Reading mutations in a nanobody against an LTXXQ motif family protein

The target is an LTXXQ motif family protein from Verrucomicrobiota, possibly just one domain of it: MKIRILTLLAALALGLMPQAKAVTAAVEHPGSVPILLGIEKVRDELKLNSLQRAVLDSLRAEYKNAARQIVAANPTTPEQRLEAEKKLLALNDRYNERALSTLNTTQRAKFMKIERKVLGALVLYTPSVQKELALAPKQIQAIEKIRQSGLKQVGKINRKFEAGKIGYQERLDLLRARKMASSEALLKVLTPTQKAEFAKITSQQS

The starting binder is a nanobody, numbered sequentially rather than by an antibody scheme: QVQLQESGGGLVQPGGSLRLSCAASGTISSSNTMGWYRQAPGKERELVASILSSGKIVYAESVEGRFTISRDNVKNTLYLQMNSLKPEDTAMYYCRDFFRNSWGQGTQVTVSS

Co-folded model of the target and the binder:
Amino acid sequence: MKIRILTLLAALALGLMPQAKAVTAAVEHPGSVPILLGIEKVRDELKLNSLQRAVLDSLRAEYKNAARQIVAANPTTPEQRLEAEKKLLALNDRYNERALSTLNTTQRAKFMKIERKVLGALVLYTPSVQKELALAPKQIQAIEKIRQSGLKQVGKINRKFEAGKIGYQERLDLLRARKMASSEALLKVLTPTQKAEFAKITSQQS
Amino acid sequence: QVQLQESGGGLVQPGGSLRLSCAASGTISSSNTMGWYRQAPGKERELVASILSSGKIVYAESVEGRFTISRDNVKNTLYLQMNSLKPEDTAMYYCRDFFRNSWGQGTQVTVSS
Repeated sequence: MKIRILTLLAALALGLMPQAKAVTAAVEHPGSVPILLGIEKVRDELKLNSLQRAVLDSLRAEYKNAARQIVAANPTTPEQRLEAEKKLLALNDRYNERALSTLNTTQRAKFMKIERKVLGALVLYTPSVQKELALAPKQIQAIEKIRQSGLKQVGKINRKFEAGKIGYQERLDLLRARKMASSEALLKVLTPTQKAEFAKITSQQS
Repeated sequence: QVQLQESGGGLVQPGGSLRLSCAASGTISSSNTMGWYRQAPGKERELVASILSSGKIVYAESVEGRFTISRDNVKNTLYLQMNSLKPEDTAMYYCRDFFRNSWGQGTQVTVSS
């Protein structure tokens, strides 16, 4: 559960699920916020009280049910699939806002640190992280090229899965390998000083 | 577009009671998670009571036994009955339908001797 979910979470954080057929994956593995706030270790780290935990569980169930209804409308045309994807993205954004509103300021700050730690080097796609590290324009361009290459490779993996050429576990293994390749490439973009600062942002080795 | 309006706040002595209402301008699903938050001066907004999508009711420890949350699905109204009020209950109270993206204006509850 933990490694497989983190792999799917990383793919969602990269925006690597652009197709309507990724709708099923979104239902089973909603975005990073609902997954992380559902993990007992994360909840313990945030020191969530029983009321917060109960509300988050209820919100997650509501999110999953609403997502299932969108998929159950059986989008079959390209226009219907695009509309379903828009609805699922909006649903995910609304859930994230609601779930994060159950946290106080201290809990929210801790959650953001956990999220960055889980994403690892992939967090370098985030403009706020790029600004925090003072990345140069050429570095930002290099990161965008890595992102586009990653999207193409994830697209190939997903097409093989949709065509039945690979199974669910093989798809996860290939996505994990893709995450590692992108992570290595992203770290090479950073200067030694930026790498040291990035390690502070993303890693609190226990 | 459904909007929520809180009412029923006021000034009350310690040990007193107030009943807060949260009226919706449209239909609220009975399966939506709903709740009450409060924000005391200089403090963060906090959850105090909720009705979950299952219908289960959960309270914060600080108000359990003194506050009662309820919902009238015909009137699209959420209530908070507050008994045995204490000075630390002084806050702006907000209701929330967790399906919605906005907050109401709130209703002020002041408990002072």

Every structure and every effect on binding here is a computed prediction, not a measurement.

Q: The first candidate is N32H+N101D. Binder Asn32 grazes target Glu62, and binder Asn101, in CDR3, grazes target Glu97. Do these mutations make a weaker predicted binder?

A: No, a stronger one, and it becomes the running best. His32 still only grazes target Glu62, while Asp101 packs against target Arg98. A negative side chain beside arginine plausibly helps, though the two mutations are not tested apart.

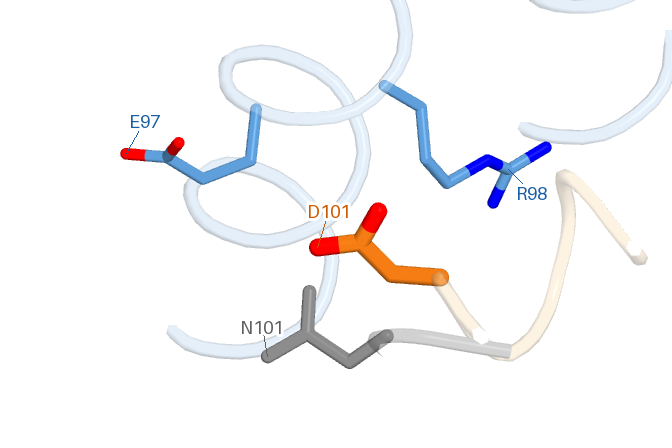
N101D beside target Glu97 and Arg98, with the old side chain gray, the new one orange and target residues blue. In every panel, a dashed line is a polar contact in that particular model; the text follows the consensus of the predictions, so the two can differ.

Q: Binder Thr33, in CDR1, hydrogen-bonds to target Ser58 and Glu62 and packs against target Leu59. The backbone of binder Phe99 bonds to target Arg98. Does T33Y+F99E loosen the modelled hold on the target?

A: Yes, greatly, so neither mutation is kept. No reliable pose emerges. Tyrosine may be too large for the threonine's place, but the new charge at 99 could also be responsible.

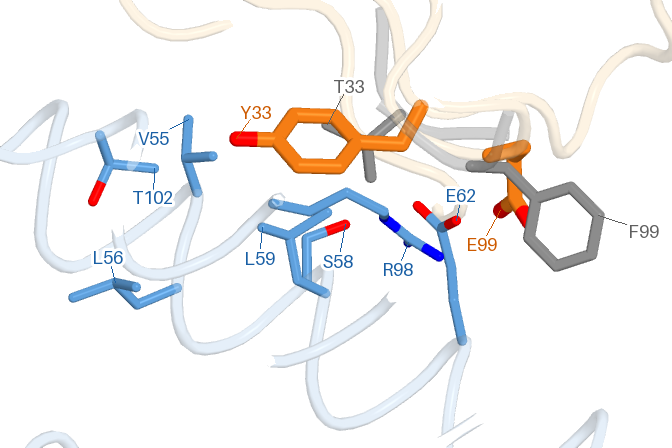
T33Y+F99E laid onto the earlier design's pose, near target Ser58, Glu62 and Arg98.

Q: Like Thr33, binder Ser53 in CDR2 hydrogen-bonds to target Ser58, and it also packs against target Glu62. Binder Asp101 rests on target Arg98. Does T33S+S53A+D101E strengthen predicted binding?

A: No, binding gets far weaker, and the candidate is dropped. It cannot be placed on the target with confidence. Each mutation looks mild, but removing a methyl at 33 and a hydroxyl at 53 may together undermine the bonding around target Ser58. The longer acid at 101 may contribute.

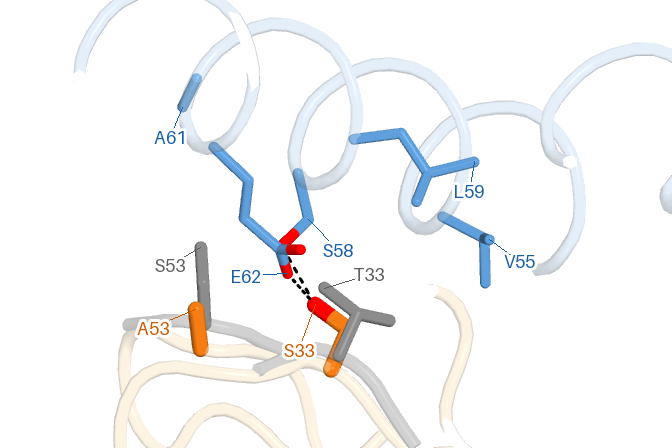
T33S and S53A near target Ser58, Leu59 and Glu62.

Q: Consider H32R+T33N+Y59V+F98Y. Binder His32 and Tyr59 brush target Glu62 and Leu51 respectively, and Thr33 bonds to target Ser58 and Glu62. Binder Phe98 packs against target Val55 and Leu59, its backbone bonding to target Arg98. For someone deciding whether to order it, is it expected to bind better or worse than the running best?

A: Much worse, again without a trustworthy pose, and it is set aside. All three candidates that replace Thr33 fare this way, suggesting that its small, branched, hydroxyl-bearing shape matters, although each carries other mutations.

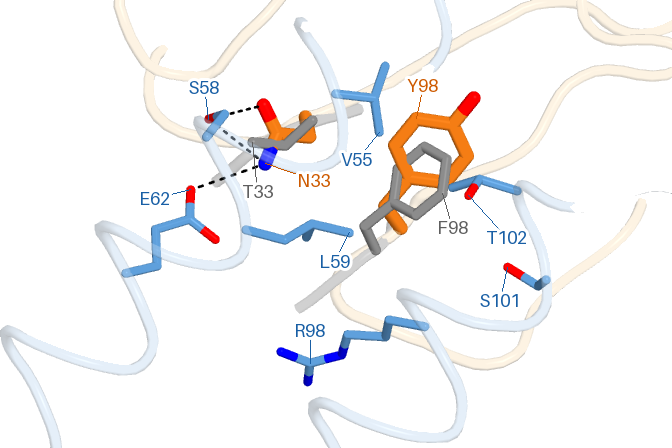
F98Y and T33N near target Val55, Ser58, Leu59 and Glu62.

Q: Binder Ser30 has no lasting target contact, Val58 packs against target Leu51 and Ala54, and Phe98 lies on target Val55 and Leu59. Does S30R+V58A+F98Y make a weaker predicted binder?

A: No, a stronger one, which becomes the running best. Arg30 makes no lasting contact either, and Ala58 only skims valine's former partners. Tyr98 keeps phenylalanine's contacts and also packs against target Thr102. That fuller fit may help, but the credit belongs to the set. F98Y alone is unlikely to explain the previous candidate's result.

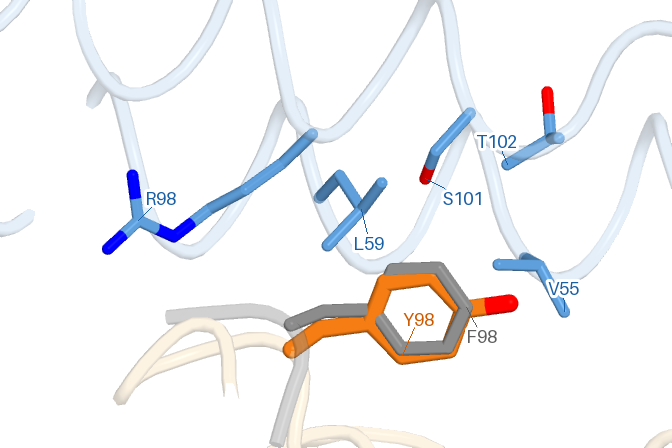
F98Y among target Val55, Leu59, Arg98 and Thr102.

Q: In the binder's CDR2, Leu52 packs against target Ala54, Val55 and Ser58, Ser53 bonds to target Ser58, and Tyr59 grazes target Leu51. Does L52F+S53Y+Y59L reduce the modelled hold?

A: Yes, sharply, and the running best stands. Phe52 and Leu59 keep their predecessors' partners, but Tyr53 has no stable contact, and binder Thr33 stops packing against target Ser58. Losing Ser53's hydrogen bonds with nothing in return is a likely cause.

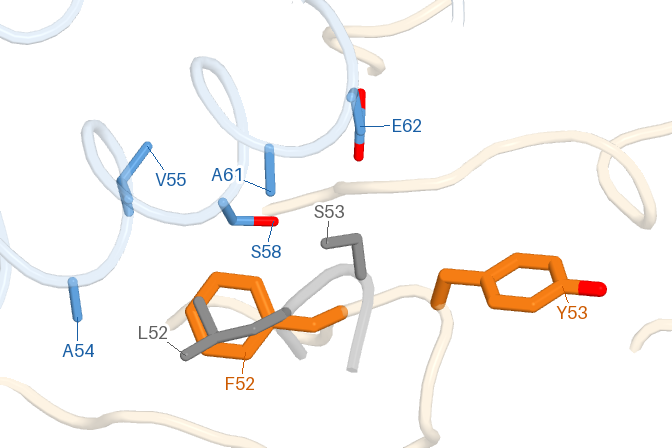
L52F and S53Y near target Ala54, Val55, Ser58 and Glu62.

Q: Binder Ser50, Ala58 and Tyr59 all lightly touch target Leu51, with Ser50 also near target Val55 and Ala58 near target Ala54. Binder Tyr98 covers target Val55, Leu59 and Thr102. Does S50R+A58G+Y59F+Y98W strengthen predicted binding?

A: No, binding gets weaker, so none is kept. Arg50 packs against target Leu51 and Val55, Trp98 hydrogen-bonds to target Thr102, and binder Glu44 gains bonds to target Thr106. However, binder Thr33 loses its bonds to target Glu62 and its packing on target Ser58. The added bulk may shift the binder, trading valuable contacts for lesser ones.

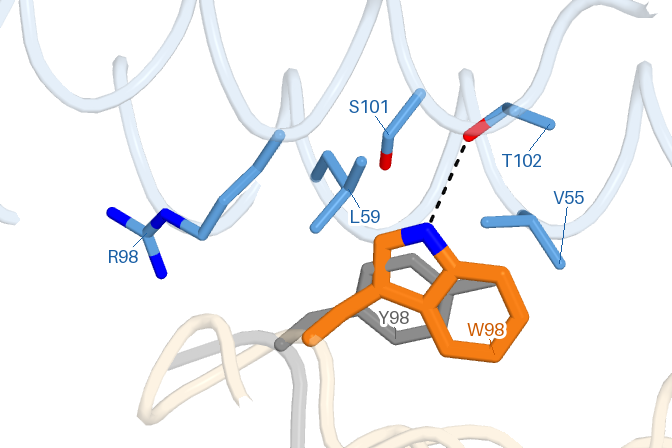
Y98W near target Val55, Leu59, Arg98 and Thr102.

Q: In the binder's CDR3, Tyr98 packs against target Val55, Leu59 and Thr102, while Phe99 bonds to target Arg98 through its backbone and Arg100 brushes that residue. Would an order of Y98F+F99Y+R100G be expected to bind better or worse than the running best?

A: Neither, it is about the same, and is not carried forward. Phe98 gives up target Thr102. Tyr99 loses the backbone bond and only skims target Glu62, Arg94, Tyr95 and Arg98, and Gly100 remains a glancing contact. Removing a positive charge near target Arg98 might offset these losses.

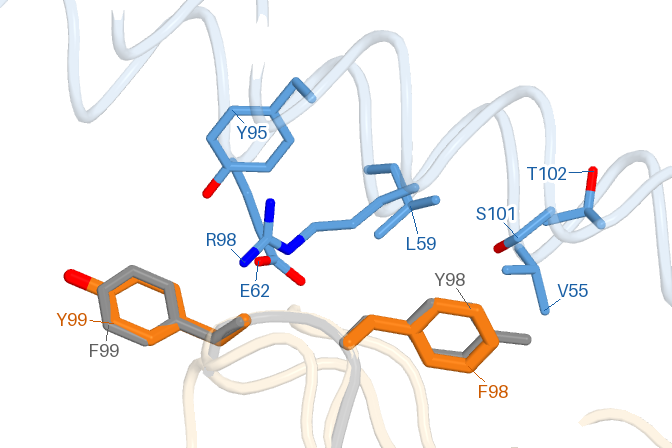
Y98F and F99Y near target Val55, Leu59, Tyr95 and Arg98.

Q: Binder Ser31 grazes target Glu62, and Ile57 has no regular contact. Binder Phe99 has its backbone bond to target Arg98, which Arg100 brushes. Does S31R+I57T+F99Y+R100N make a weaker predicted binder?

A: No, a stronger one, and it is the new running best. The mutated positions keep the same contacts, so these explain little. Elsewhere, binder Ser53 gains a bond to the backbone of target Ser58, and binder Glu44 stops packing against target Thr105. Charge may matter, since an arginine arrives near target Glu62 and another leaves the vicinity of target Arg98.

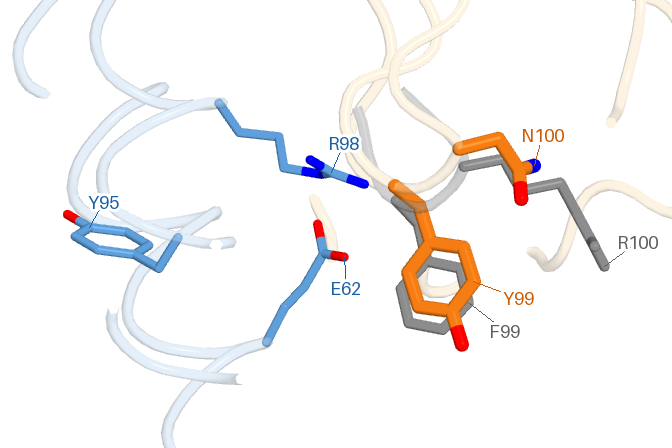
F99Y and R100N near target Glu62, Tyr95 and Arg98.

Q: Binder Asp101 now forms a salt bridge with target Arg98, and Tyr59 still grazes target Leu51. Does Y59F+D101K loosen the modelled hold?

A: Yes, the hold is reduced, and both mutations are discarded. Lys101 leaves target Arg98 for target Glu97, and binder Ser53 loses its bond to the backbone of target Ser58. Like charges repel, so lysine probably suits this spot poorly. Phe59 keeps the same light contact but may share the blame.

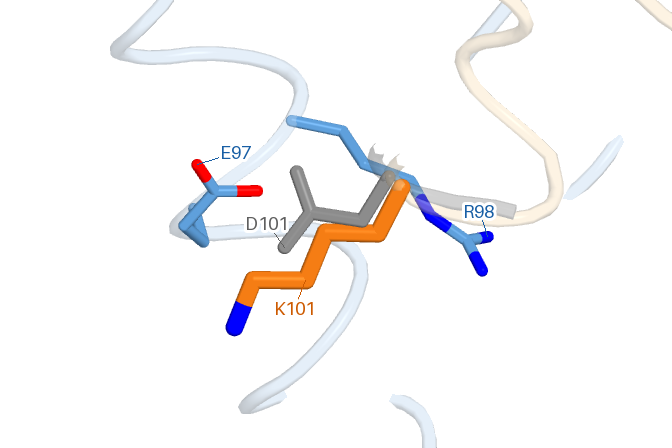
D101K beside target Glu97 and Arg98.

Q: Binder Arg31 skims target Glu62, while Ser53 bonds to both the side chain and backbone of target Ser58 and packs against target Glu62. Does R31A+S53H strengthen predicted binding?

A: No, binding stays about the same, and the running best is retained. Ala31 still skims target Glu62. His53 keeps a bond to target Ser58 through its own backbone and packs against target Ser58 and Ala61. This packing may repay the lost bonds, so position 53 need not be small.

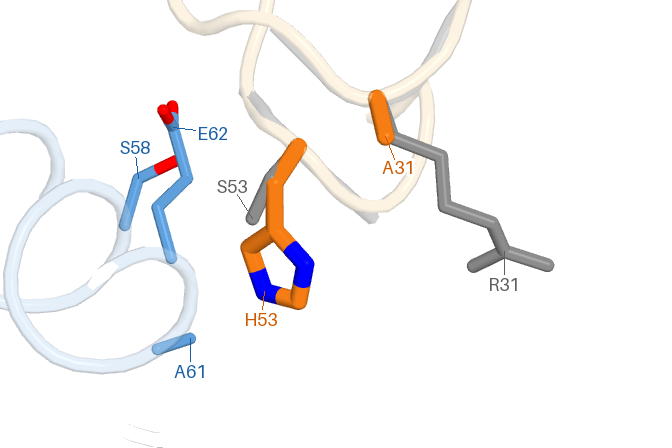
S53H and R31A near target Ser58, Ala61 and Glu62.

Q: Binder Arg30 and Ser54 lack lasting contacts, Arg31 grazes target Glu62, and Asp101 pairs with target Arg98. Before ordering R30S+R31G+S54D+D101N, should one expect better or worse binding than the running best?

A: Neither, the prediction is about level, so nothing changes. Positions 30, 31 and 54 engage the target no more than before. Asn101 packs against target Arg98 without a salt bridge, and binder Ser53 loses its bond to the backbone of target Ser58. The salt bridge and both arginines appear dispensable here.

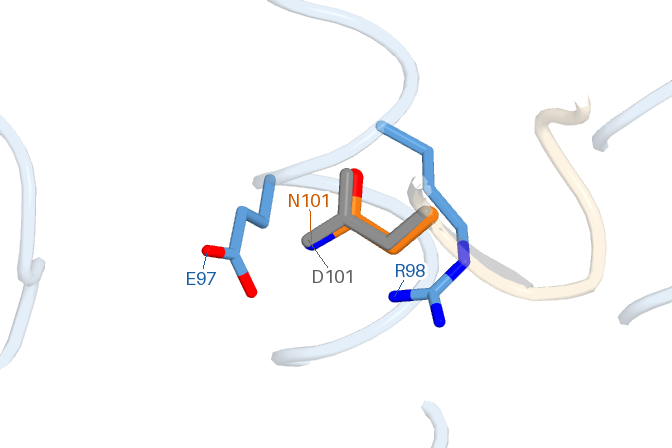
D101N beside target Glu97 and Arg98.

Q: Binder Ser53 bonds to target Ser58, Ala58 and Tyr59 brush target Leu51, and Asp101 pairs with target Arg98. Does S53K+A58V+Y59I+D101W make a weaker predicted binder?

A: Yes, far weaker, and it is not kept. With no dependable pose, the cause is uncertain. Lysine and tryptophan may each fit poorly where a short polar side chain was bonding to the target.

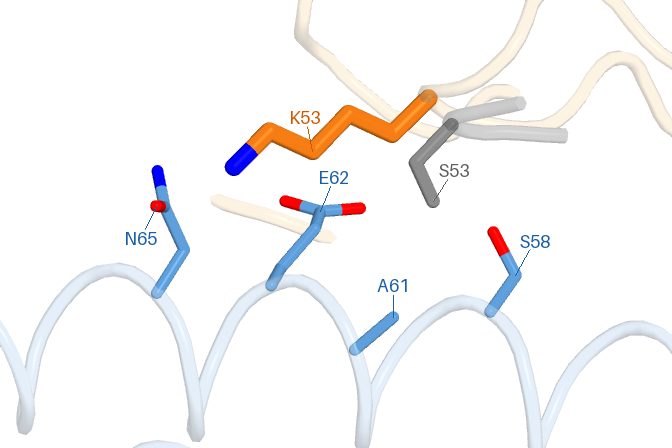
S53K laid onto the earlier design's pose, near target Ser58, Ala61, Glu62 and Asn65.

Q: Binder Tyr98 packs against target Val55, Leu59 and Thr102. Target Arg98 bonds to the backbones of binder Tyr98 and Tyr99 and pairs with Asp101. Does Y98W+Y99F+D101N reduce the modelled hold?

A: No, the hold is essentially unaffected, and the running best stays. Trp98 keeps tyrosine's contacts, packs against target Arg98, and bonds to that residue's backbone and to target Ser101. Phe99 keeps its backbone bond. The salt bridge goes, as does binder Ser53's bond to the backbone of target Ser58, so gains and losses may cancel. Tryptophan seems tolerable, pointing to its companions in the earlier Y98W candidate.

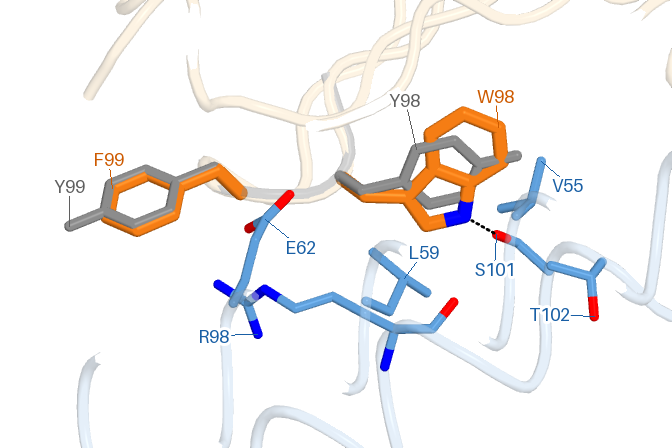
Y98W and Y99F near target Val55, Leu59, Arg98 and Ser101.

Q: Binder Ser53 bonds to target Ser58 and packs against target Glu62, Tyr59 grazes target Leu51, and Tyr99's backbone bonds to target Arg98. Does S53G+Y59D+Y99M strengthen predicted binding?

A: No, binding gets weaker, and the candidate is left behind. Gly53 keeps only its own backbone's bond to target Ser58, and Asp59 still grazes target Leu51. Met99 keeps its backbone bond and packs against target Glu62, but binder Thr33 loses its bonds to that glutamate. Binder Asp101 stops packing against target Arg98, while Glu44 regains packing on target Thr105. The thinner network around target Ser58 and Glu62 probably outweighs the gains.

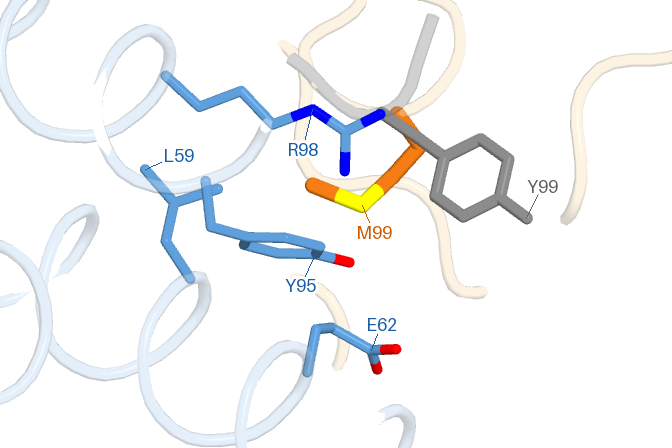
Y99M near target Leu59, Glu62, Tyr95 and Arg98.

The best design overall carries S30R+S31R+N32H+I57T+V58A+F98Y+F99Y+R100N+N101D. It is predicted to bind far better than the start, with moderate confidence in the interface.

Its sequence is: QVQLQESGGGLVQPGGSLRLSCAASGTISRRHTMGWYRQAPGKERELVASILSSGKTAYAESVEGRFTISRDNVKNTLYLQMNSLKPEDTAMYYCRDYYNDSWGQGTQVTVSS

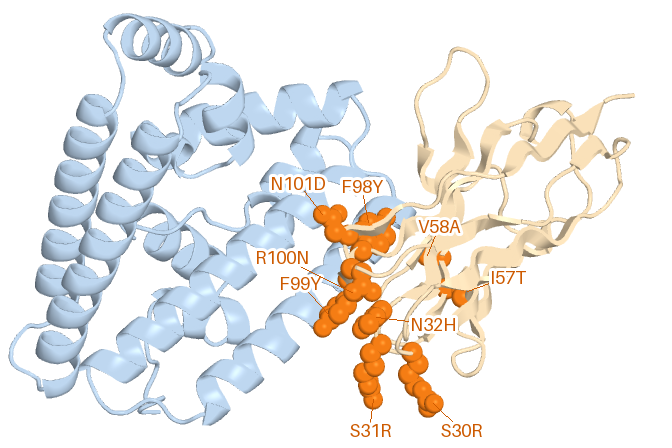
The whole final complex, with the target pale blue, the binder pale orange and side chains that differ from the start as orange spheres.

Against this largely helical site, the predictions favor threonine at binder position 33 and serine at 53, bonding around target Ser58 and Glu62. Histidine is tolerated at 53, whereas candidates with alanine, glycine, tyrosine or lysine there fare worse. They favor an aromatic at binder 98 over target Val55 and Leu59, with binder Leu47 and Leu52 covering the neighboring hydrophobic surface. Target Arg98 is best met by backbone bonds from binder 98 and 99, with tyrosine or phenylalanine at 99 and aspartate or asparagine at 101. Binder Tyr37 and Arg96 bond to target Ser101, and Glu44 to target Thr105, though none of the three is varied.

The predictions argue against replacing binder Thr33, placing a positive or bulky residue at 101, or adding contacts at the cost of the bonds to target Glu62. Binder Tyr59 is also worth keeping: its contact is slight, yet every candidate that changes it does worse. Since mutations always come in groups, these preferences are inferences from the overall pattern.